Researcher: The target is Clostridium dihydrouracil dehydrogenase (NAD(+)).

Target sequence: MGKILKEKDKEVIRHFLSNALIGGLNMEKKNDMRFSQIIEEVSRCLLCYDPPCSKACPGGKNAADIIMSLRFKNYKGACHKFMDDLDKSGECGLACNNKMYCQRNCIRGKIDRPIKIRMIHKFLHEESLKVEEVI

Starting binder: SLAMREDIEEIREDIRTLAEIIRLNRVSDDAWNAAEEIFWYIRDLRQEARRRGDYEDAEELLELARELKEYADEVAERLGGGDPEFYFNLIN

The predicted pose of the binder on its target:
């Protein structure tokens, strides 16, 4: 049990290190690996009733609501909610100077580690640009 | 334990890889995400080591966190954001 969980942690670390080393030489490959990580990360969310992550964002982004949509595979709904937040408060990371107060206040961080909300928002930004015509 | 020693050596190699990324001028969000994940992993292992009474392992993990913080500070500086001190303080 604990050994299997540690192997997943190591895989995540090595994924990021590998992506950094290739320096954008293959951006398409990096995106493919990130999708599976996003789905796994969303499944870790506790779906908090009174989400401290959403309350902690100085730009007012509602990460919990977006993650809820992703959890139930409503990807179009998640993209619409993300675009609304983007229009109101700009890109993720701007208002908090990448301090990620949302992640710092995530309840999951008291158990093992926070949900990687910044990465989820970055993924949605990239996907929204790809599917703008379909939405 | 022997399993813990293996995990410590793997963390050391991951930190060396982060240093190489910095040397190659390939700092990016991926480099920061790696540093953040290594901080959390060190914290988990150090808590486990302390629960077991493996205080030598726990101290070695703290030393690795100090080394990681030096590189993470460089990553954060080049990216114009981040806060490695916050993550280091979760370990100490």
């Amino acid at each position: 049990m604990g050994k299997i969980l540690k192997e997943k942690d190591k895989e995540v670390i090595r994924h990021f290190l590998s992506n950094a080393l290739i320096g954008g030489l293959n951006m398409e490959k990096k995106n493919d690996m990130r999708f599976s990580q996003i789905i796994e990360e969303v499944s870790r969310c506790l779906l908090c009733y009174d989400p401290p992550c959403s309350k902690a964002c100085p730009g007012g982004k509602n990460a919990a609501d977006i993650i809820m949509s992703l959890r139930f595979k409503n990807y179009k709904g998640a993209c619409h909610k993300f675009m609304d937040d983007l229009d109101k408060s700009g890109e993720c990371g701007l208002a908090c100077n990448n301090k990620m107060y949302c992640q710092r206040n995530c309840i999951r961080g008291k158990i093992d580690r926070p949900i990687k909300i910044r990465m989820i928002h970055k993924f949605l930004h990239e996907e929204s640009l790809k599917v703008e015509e379909v939405i | 334990s022997l399993a813990m020693r293996e995990d410590i050596e793997e963390i050391r190699e991951d930190i060396r890889t982060l240093a190489e990324i910095i040397r190659l001028n390939r700092v990016s969000d991926d480099a920061w995400n790696a540093a953040e994940e290594i901080f959390w992993y060190i914290r988990d292992l150090r808590q486990e080591a302390r629960r077991r009474g493996d205080y030598e392992d726990a101290e070695e993990l703290l030393e690795l966190a100090r080394e990681l913080k030096e590189y993470a500070d460089e990553v954060a500086e080049r990216l114009g954001g981040g806060d490695p001190e916050f993550y280091f303080n979760l370990i100490n």

Modeller: Every structure and binding effect here is a model's prediction, not a measurement.

Researcher: In the binder's second helix, E36 hydrogen-bonds to target Q103 and forms a salt bridge with K116, while R43 bonds to the backbone of target D112. If we make E36→F + R43→E, do we lose affinity?

Modeller: Yes, predicted affinity falls sharply, and no reliable pose emerges. Phenylalanine cannot replace those polar bonds and glutamate reverses arginine's charge, so either could be responsible.

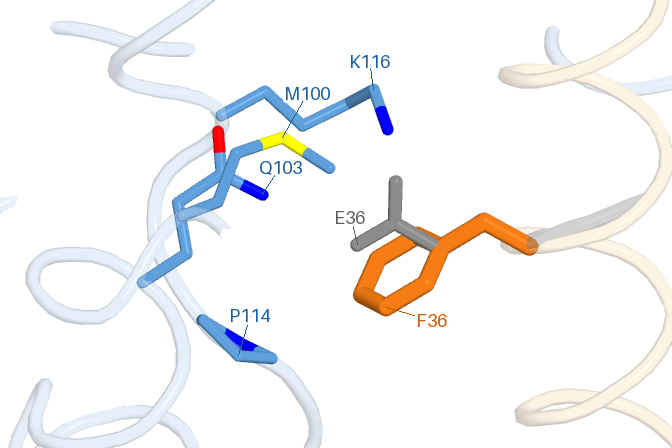
E36→F laid onto the starting pose, with the old side chain gray, the new one orange, and target M100, Q103, P114 and K116 blue. Throughout, dashed lines are the polar contacts of just the one model drawn; some don't hold up in repeat predictions, and the text doesn't count them.

Researcher: Is E36→N + G81→L a gain-of-affinity pair? It alters the same partner of target Q103 and K116, plus a loop glycine that grazes target N97 and N98.

Modeller: No, it greatly reduces computed affinity, leaving the binder's placement uncertain. Asparagine cannot form the salt bridge, and leucine may restrict the loop.

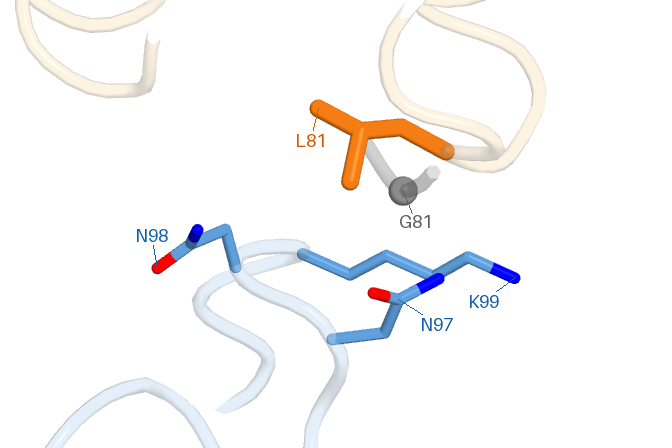
G81→L beside target N97, N98 and K99.

Researcher: Binder I21, in the first helix, rests against target L17, A20 and L21, while D29 pairs with target R118 and K122. Will I21→Q + D29→L let the binder engage more strongly?

Modeller: No, it is predicted to engage far less strongly. There is no dependable pose, but putting an amide against hydrophobic residues and leucine against positive charges plausibly mismatches both sites.

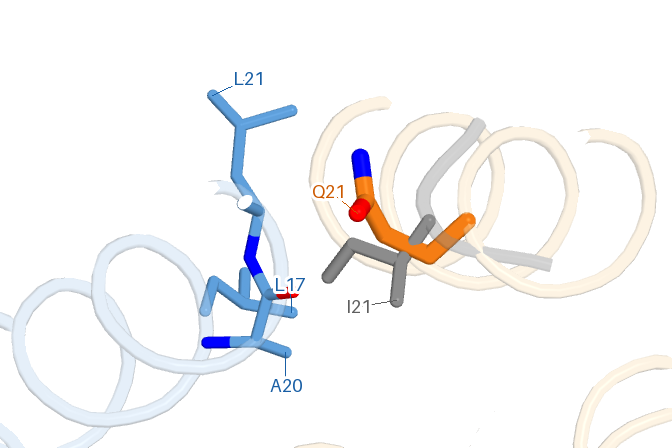
I21→Q beside target L17, A20 and L21.

Researcher: Binder D30 touches target N19 and A20 and pairs with K30; W40 lies against target R113 and P114. Tell me whether D30→Y + W40→D binds better or worse than the incumbent.

Modeller: Much worse in the model, with no settled arrangement. Losing a charge pair, tryptophan's broad packing surface, or both could account for it.

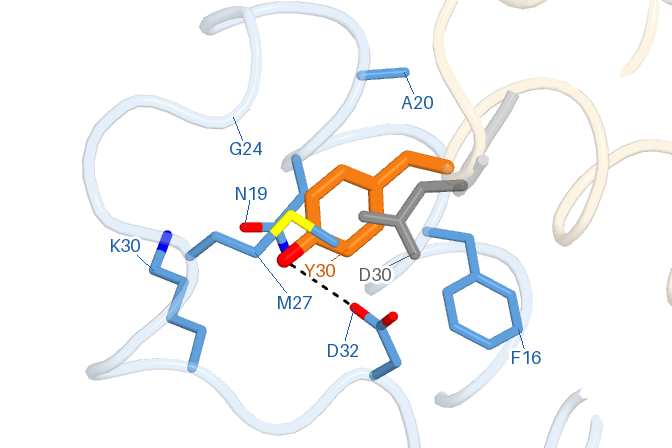
D30→Y with target residues including F16, N19, A20 and K30.

Researcher: Binder L18 only brushes target L17, and F86, in the fourth helix, leans on target R104. Does L18→M + F86→L bind less or more avidly than the incumbent?

Modeller: Far less avidly, by prediction, and its contacts are unresolved. A flat ring may suit arginine better than leucine does, though methionine could also disturb the binder's own packing.

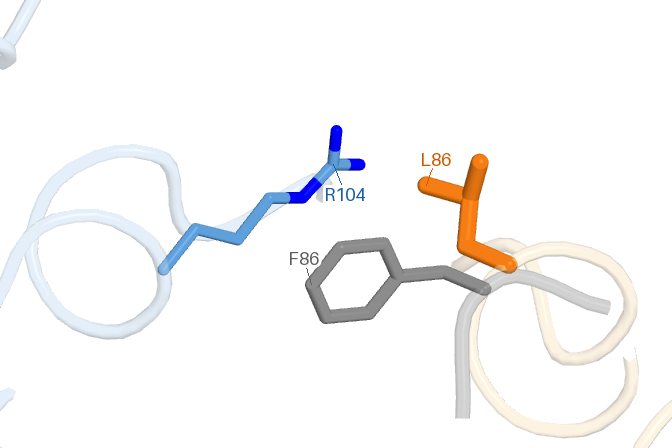
F86→L beside target R104.

Researcher: Binder loop residue R26 contacts target L21 and bonds to its backbone, D30 pairs with target K30, and G80 skims target N97. If we make R26→E + D30→R + G80→Y, do we lose affinity?

Modeller: Yes, expected affinity drops steeply, with no trustworthy pose. The charge reversals probably remove the backbone bond and salt bridge; tyrosine's share is unknown.

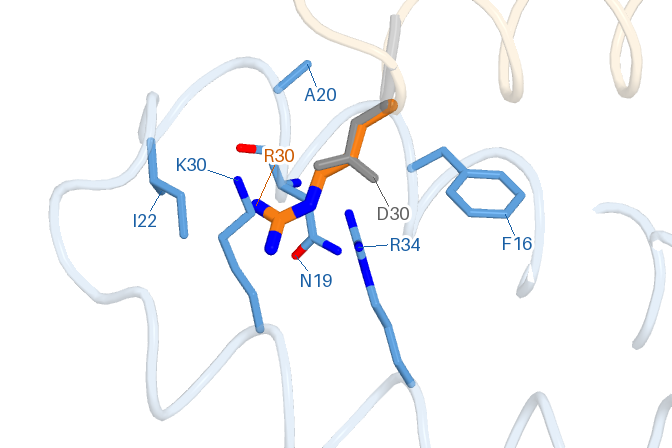
D30→R laid onto the starting pose, near target F16, N19, A20 and K30.

Researcher: Binder L18 grazes target L17, I38 sits against target I13, and G82 lightly meets the target's N97–K99 loop. Is L18→I + I38→L + G82→A a gain-of-affinity combination?

Modeller: No, it reduces predicted affinity greatly. No credible pose remains, so contacts cannot explain why such conservative mutations cost so much.

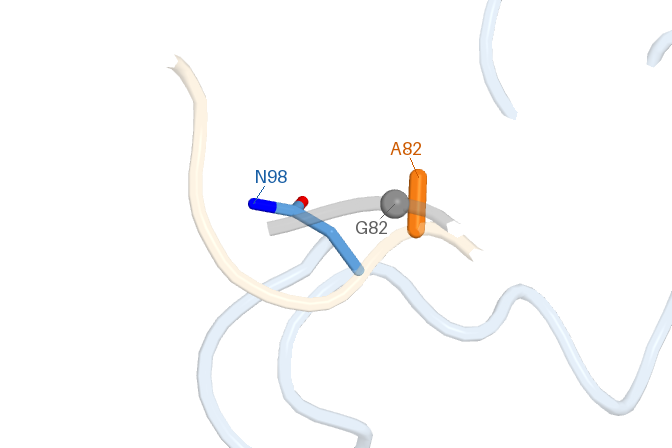
G82→A beside target N98.

Researcher: Will L18→I + D30→Y let the binder engage more strongly? L18 has only that glancing contact with target L17, whereas D30 meets target N19, A20 and K30.

Modeller: No, far less strongly in the model, which cannot place it reliably. Each mutation has now appeared in another weakened mutant, but never alone. I suspect tyrosine fits the aspartate's site poorly.

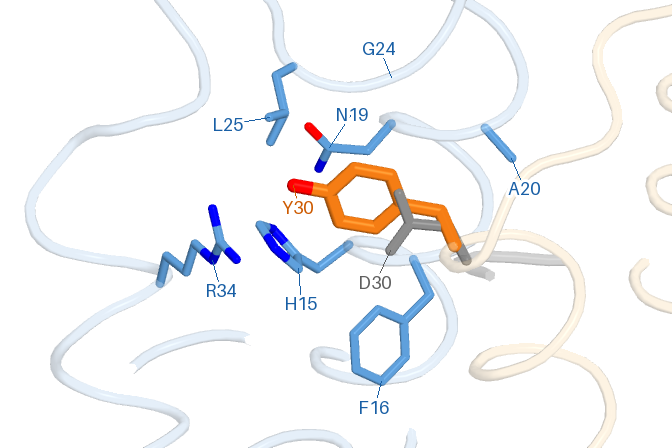
D30→Y with target residues including H15, F16, N19 and A20.

Researcher: Binder I21 covers target L17, A20 and L21, and G80 just reaches target N97. Tell me whether I21→Q + G80→Y leaves binding better or worse.

Modeller: Much worse, as computed, with the pose uncertain. Glutamine again may suit the hydrophobic patch poorly, although a bulky loop residue could also hurt. The starting design remains the incumbent.

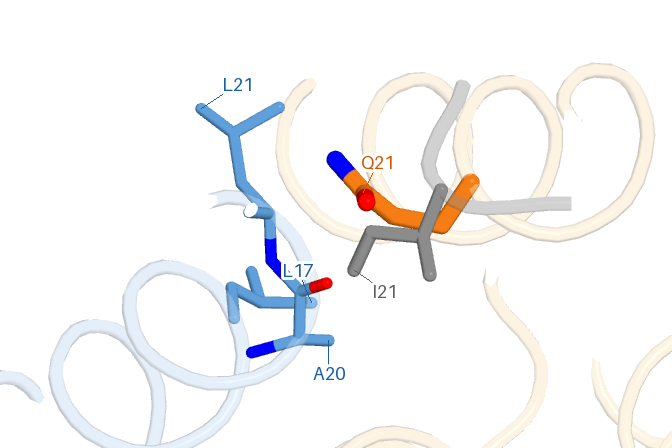
I21→Q with target L17, A20 and L21.

Researcher: Binder D7 forms salt bridges with target K6 and K10, E10 also pairs with that K10, and N33 lies against target F16 and K116. Does D7→P + E10→D + N33→L bind less or more avidly?

Modeller: Far more avidly, by prediction, so it becomes the incumbent. P7 has no stable contact, D10 pairs with both K10 and R14 on the target, and L33 nestles against target F16, R118 and K122. Leucine probably suits the aromatic ring and the long carbon stems of those basic residues, but no single mutation can take the credit.

Nearby, target K122 switches from binder D29 to D30, which also reaches target F16, and D29 bonds to target N98. Binder W32 loses target M100, and E36 loses its salt bridge.

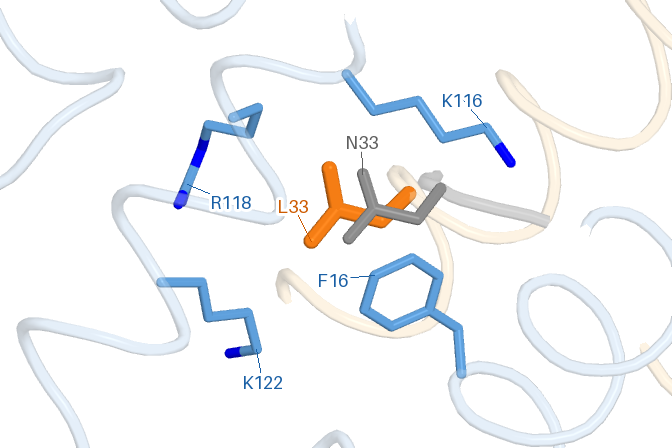
N33→L among target F16, K116, R118 and K122.

Researcher: Binder P7 holds nothing steadily. E37 touches target V12 and F16 and pairs with R113 and K116, but sits near the target's negative D9. If we make P7→N + E37→A, do we lose affinity?

Modeller: No, we gain predicted affinity, and both mutations carry forward. N7 hydrogen-bonds to target K10, and A37 touches target I13. Binder L18 now meets target L17 and W32 engages target N98 and M100, though R43 loses its backbone bond. The new contacts and relief from repulsion by D9 may together outweigh the lost salt bridges.

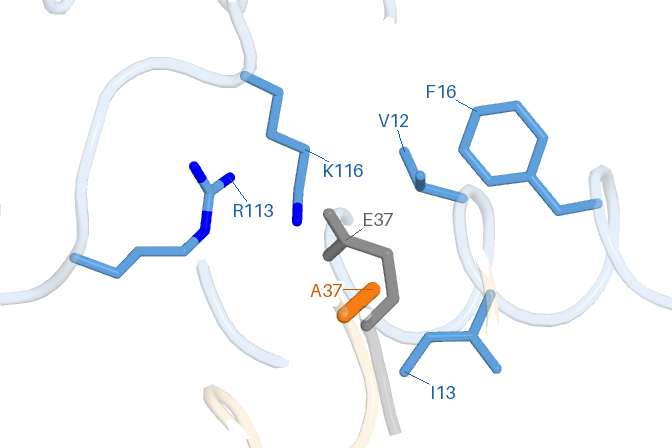
E37→A among target V12, I13, F16, R113 and K116.

Researcher: Binder R26 still bonds to target L21, and D30 contacts target F16, N19, A20 and K122. Is R26→P + D30→P a gain-of-affinity pair?

Modeller: No, modelled affinity is much lower, without a convincing pose. Proline supplies neither side chain's polar bonds and may distort the loop and the beginning of the second helix.

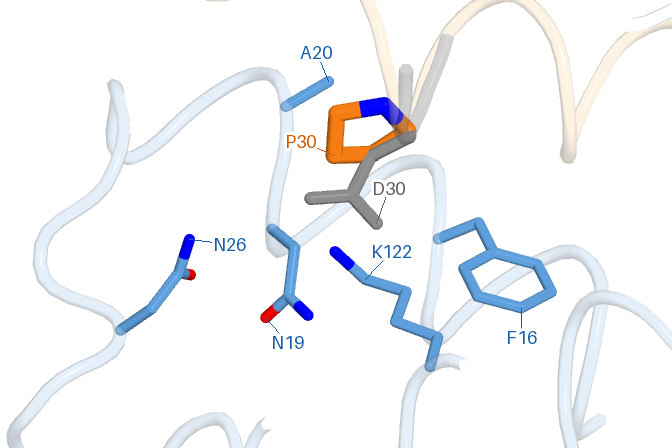
D30→P laid onto the incumbent's pose, near target F16, N19, A20 and K122.

Researcher: Binder D10 pairs with target K10 and R14, E36 meets target M100 and Q103, and F86 rests on target R104. Will D10→E + E36→D + F86→L make it engage more strongly?

Modeller: No, it is expected to engage far less strongly. D36 and L86 keep those partners, but E10 pairs only with target K10. Binder D83 loses its salt bridge to target R104, and L18 and A37 lose their packing, although R43 regains its bond. These scattered losses may add up.

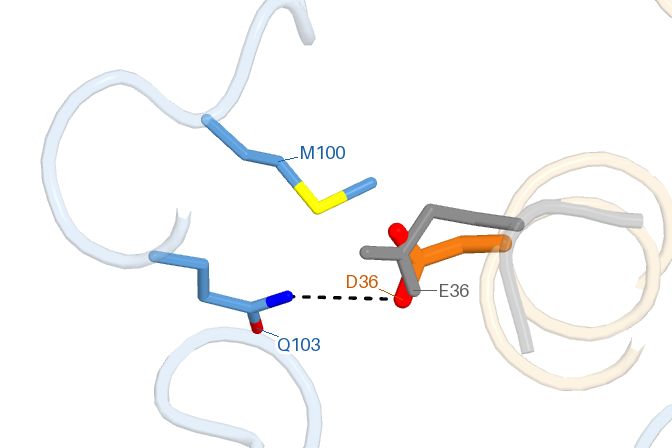
E36→D beside target M100 and Q103.

Researcher: Binder L33 now lies against target F16, M100 and R118, and G82 shares a backbone hydrogen bond with target N97. Tell me whether L33→E + G82→K binds better or worse than the incumbent.

Modeller: Far worse, by prediction, with no clear placement. Glutamate probably pays for burying charge beside F16 and M100, while lysine may disfavor the loop shape that glycine allows.

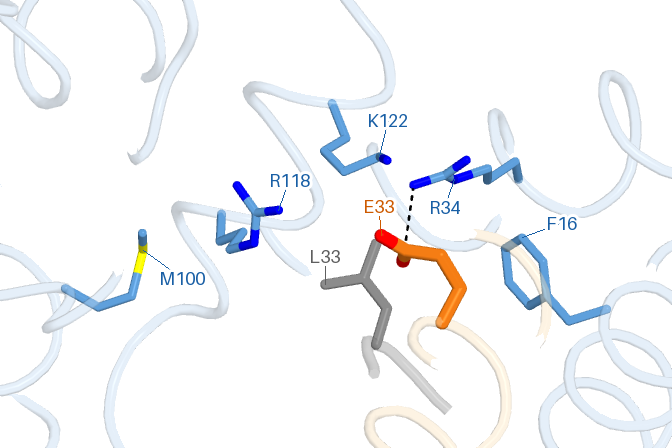
L33→E near target F16, M100, R118 and K122.

Researcher: Binder I21 covers target L17, A20 and L21; W32 engages target N98 and M100; Y41 spans target K6, D9, K10 and I13. Does I21→Y + W32→L + Y41→W bind less or more avidly?

Modeller: Much less avidly in the model. Y21 loses target L17, L32 loses target M100 and the bond to N98's backbone, and W41 keeps only target K10 and I13. Binder E48 also loses its salt bridge. Shape seems to matter here beyond hydrophobicity alone.

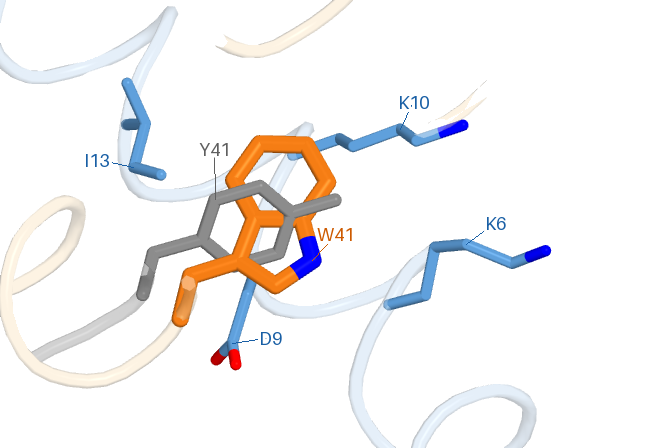
Y41→W beside target K6, D9, K10 and I13.

Researcher: Binder D14 touches target I13 and L17 and pairs with R14; L33 contacts target F16, M100 and R118; E48 pairs with target K6. If we make D14→N + L33→A + E48→R, do we lose affinity?

Modeller: Yes, computed affinity falls heavily, and the pose becomes unreliable. Likely contributors are the loss of acidic partners for a positively charged helix and alanine's smaller packing surface.

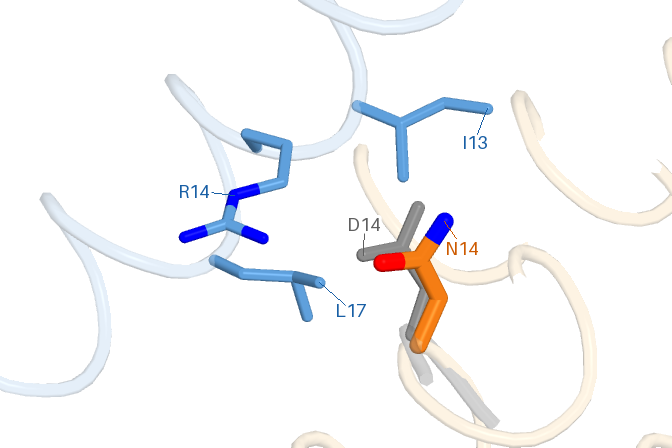
D14→N beside target I13, R14 and L17.

Researcher: Binder A37 touches target I13, and E48 has that salt bridge to target K6. Is A37→I + E48→F a gain-of-affinity pair?

Modeller: No, predicted affinity is about unchanged, so the incumbent stays. I37 reaches target I13, F16 and K116, while F48 makes no lasting contact. Binder D10 and D44 add packing against target K10 and D112, respectively. Extra packing may offset the lost salt bridge, or neither may matter much.

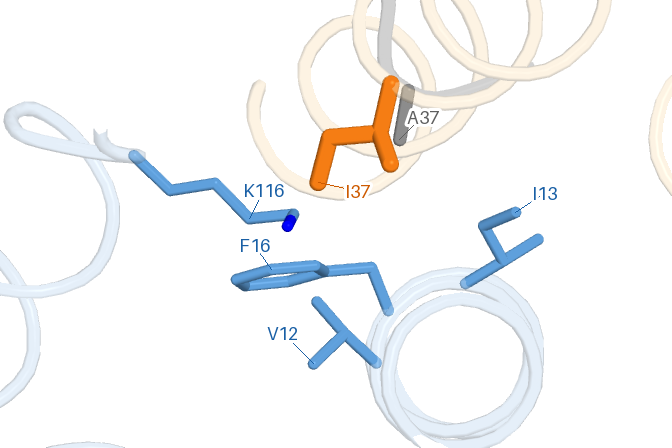
A37→I among target V12, I13, F16 and K116.

Researcher: Which design comes out best overall?

Modeller: The one carrying D7→N + E10→D + N33→L + E37→A. It is predicted to bind far better than the start, with a confidently modelled interface.

Its sequence: SLAMRENIEDIREDIRTLAEIIRLNRVSDDAWLAAEAIFWYIRDLRQEARRRGDYEDAEELLELARELKEYADEVAERLGGGDPEFYFNLIN

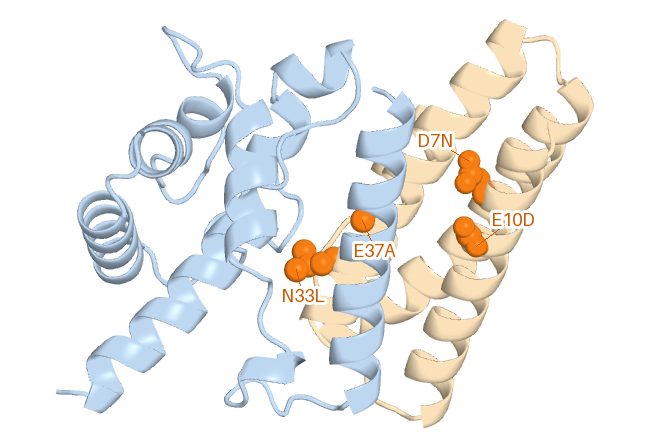
The whole final complex, with the target pale blue, the binder pale orange, and side chains that differ from the start as orange spheres.

Researcher: What does this target want from a binder?

Modeller: The predictions favor a hydrophobic center bordered by acidic residues, though mutations always came in groups, so individual preferences are inferences. Binder T17, L18, I21, L33, A34 and I38 cover the target helix bearing I13, F16, L17, A20 and L21. Binder position 37 appears to accept alanine or isoleucine. Around these, aromatic W32, W40, Y41 and F86 meet target M100, P114, the K6–I13 stretch and R104, respectively.

The favored acids are binder D10 and D14 facing target R14, D29 facing R118, D30 facing K122 and D83 facing R104. Binder N7, R26 and E36 add hydrogen bonds to target K10, L21 and Q103.

The predictions argue against polar residues at binder positions 21 and 33, an acid at 37 near target D9, and tyrosine, arginine or proline at 30. They also favor leaving the interface aromatics and the loop glycines at 80–82 as they are.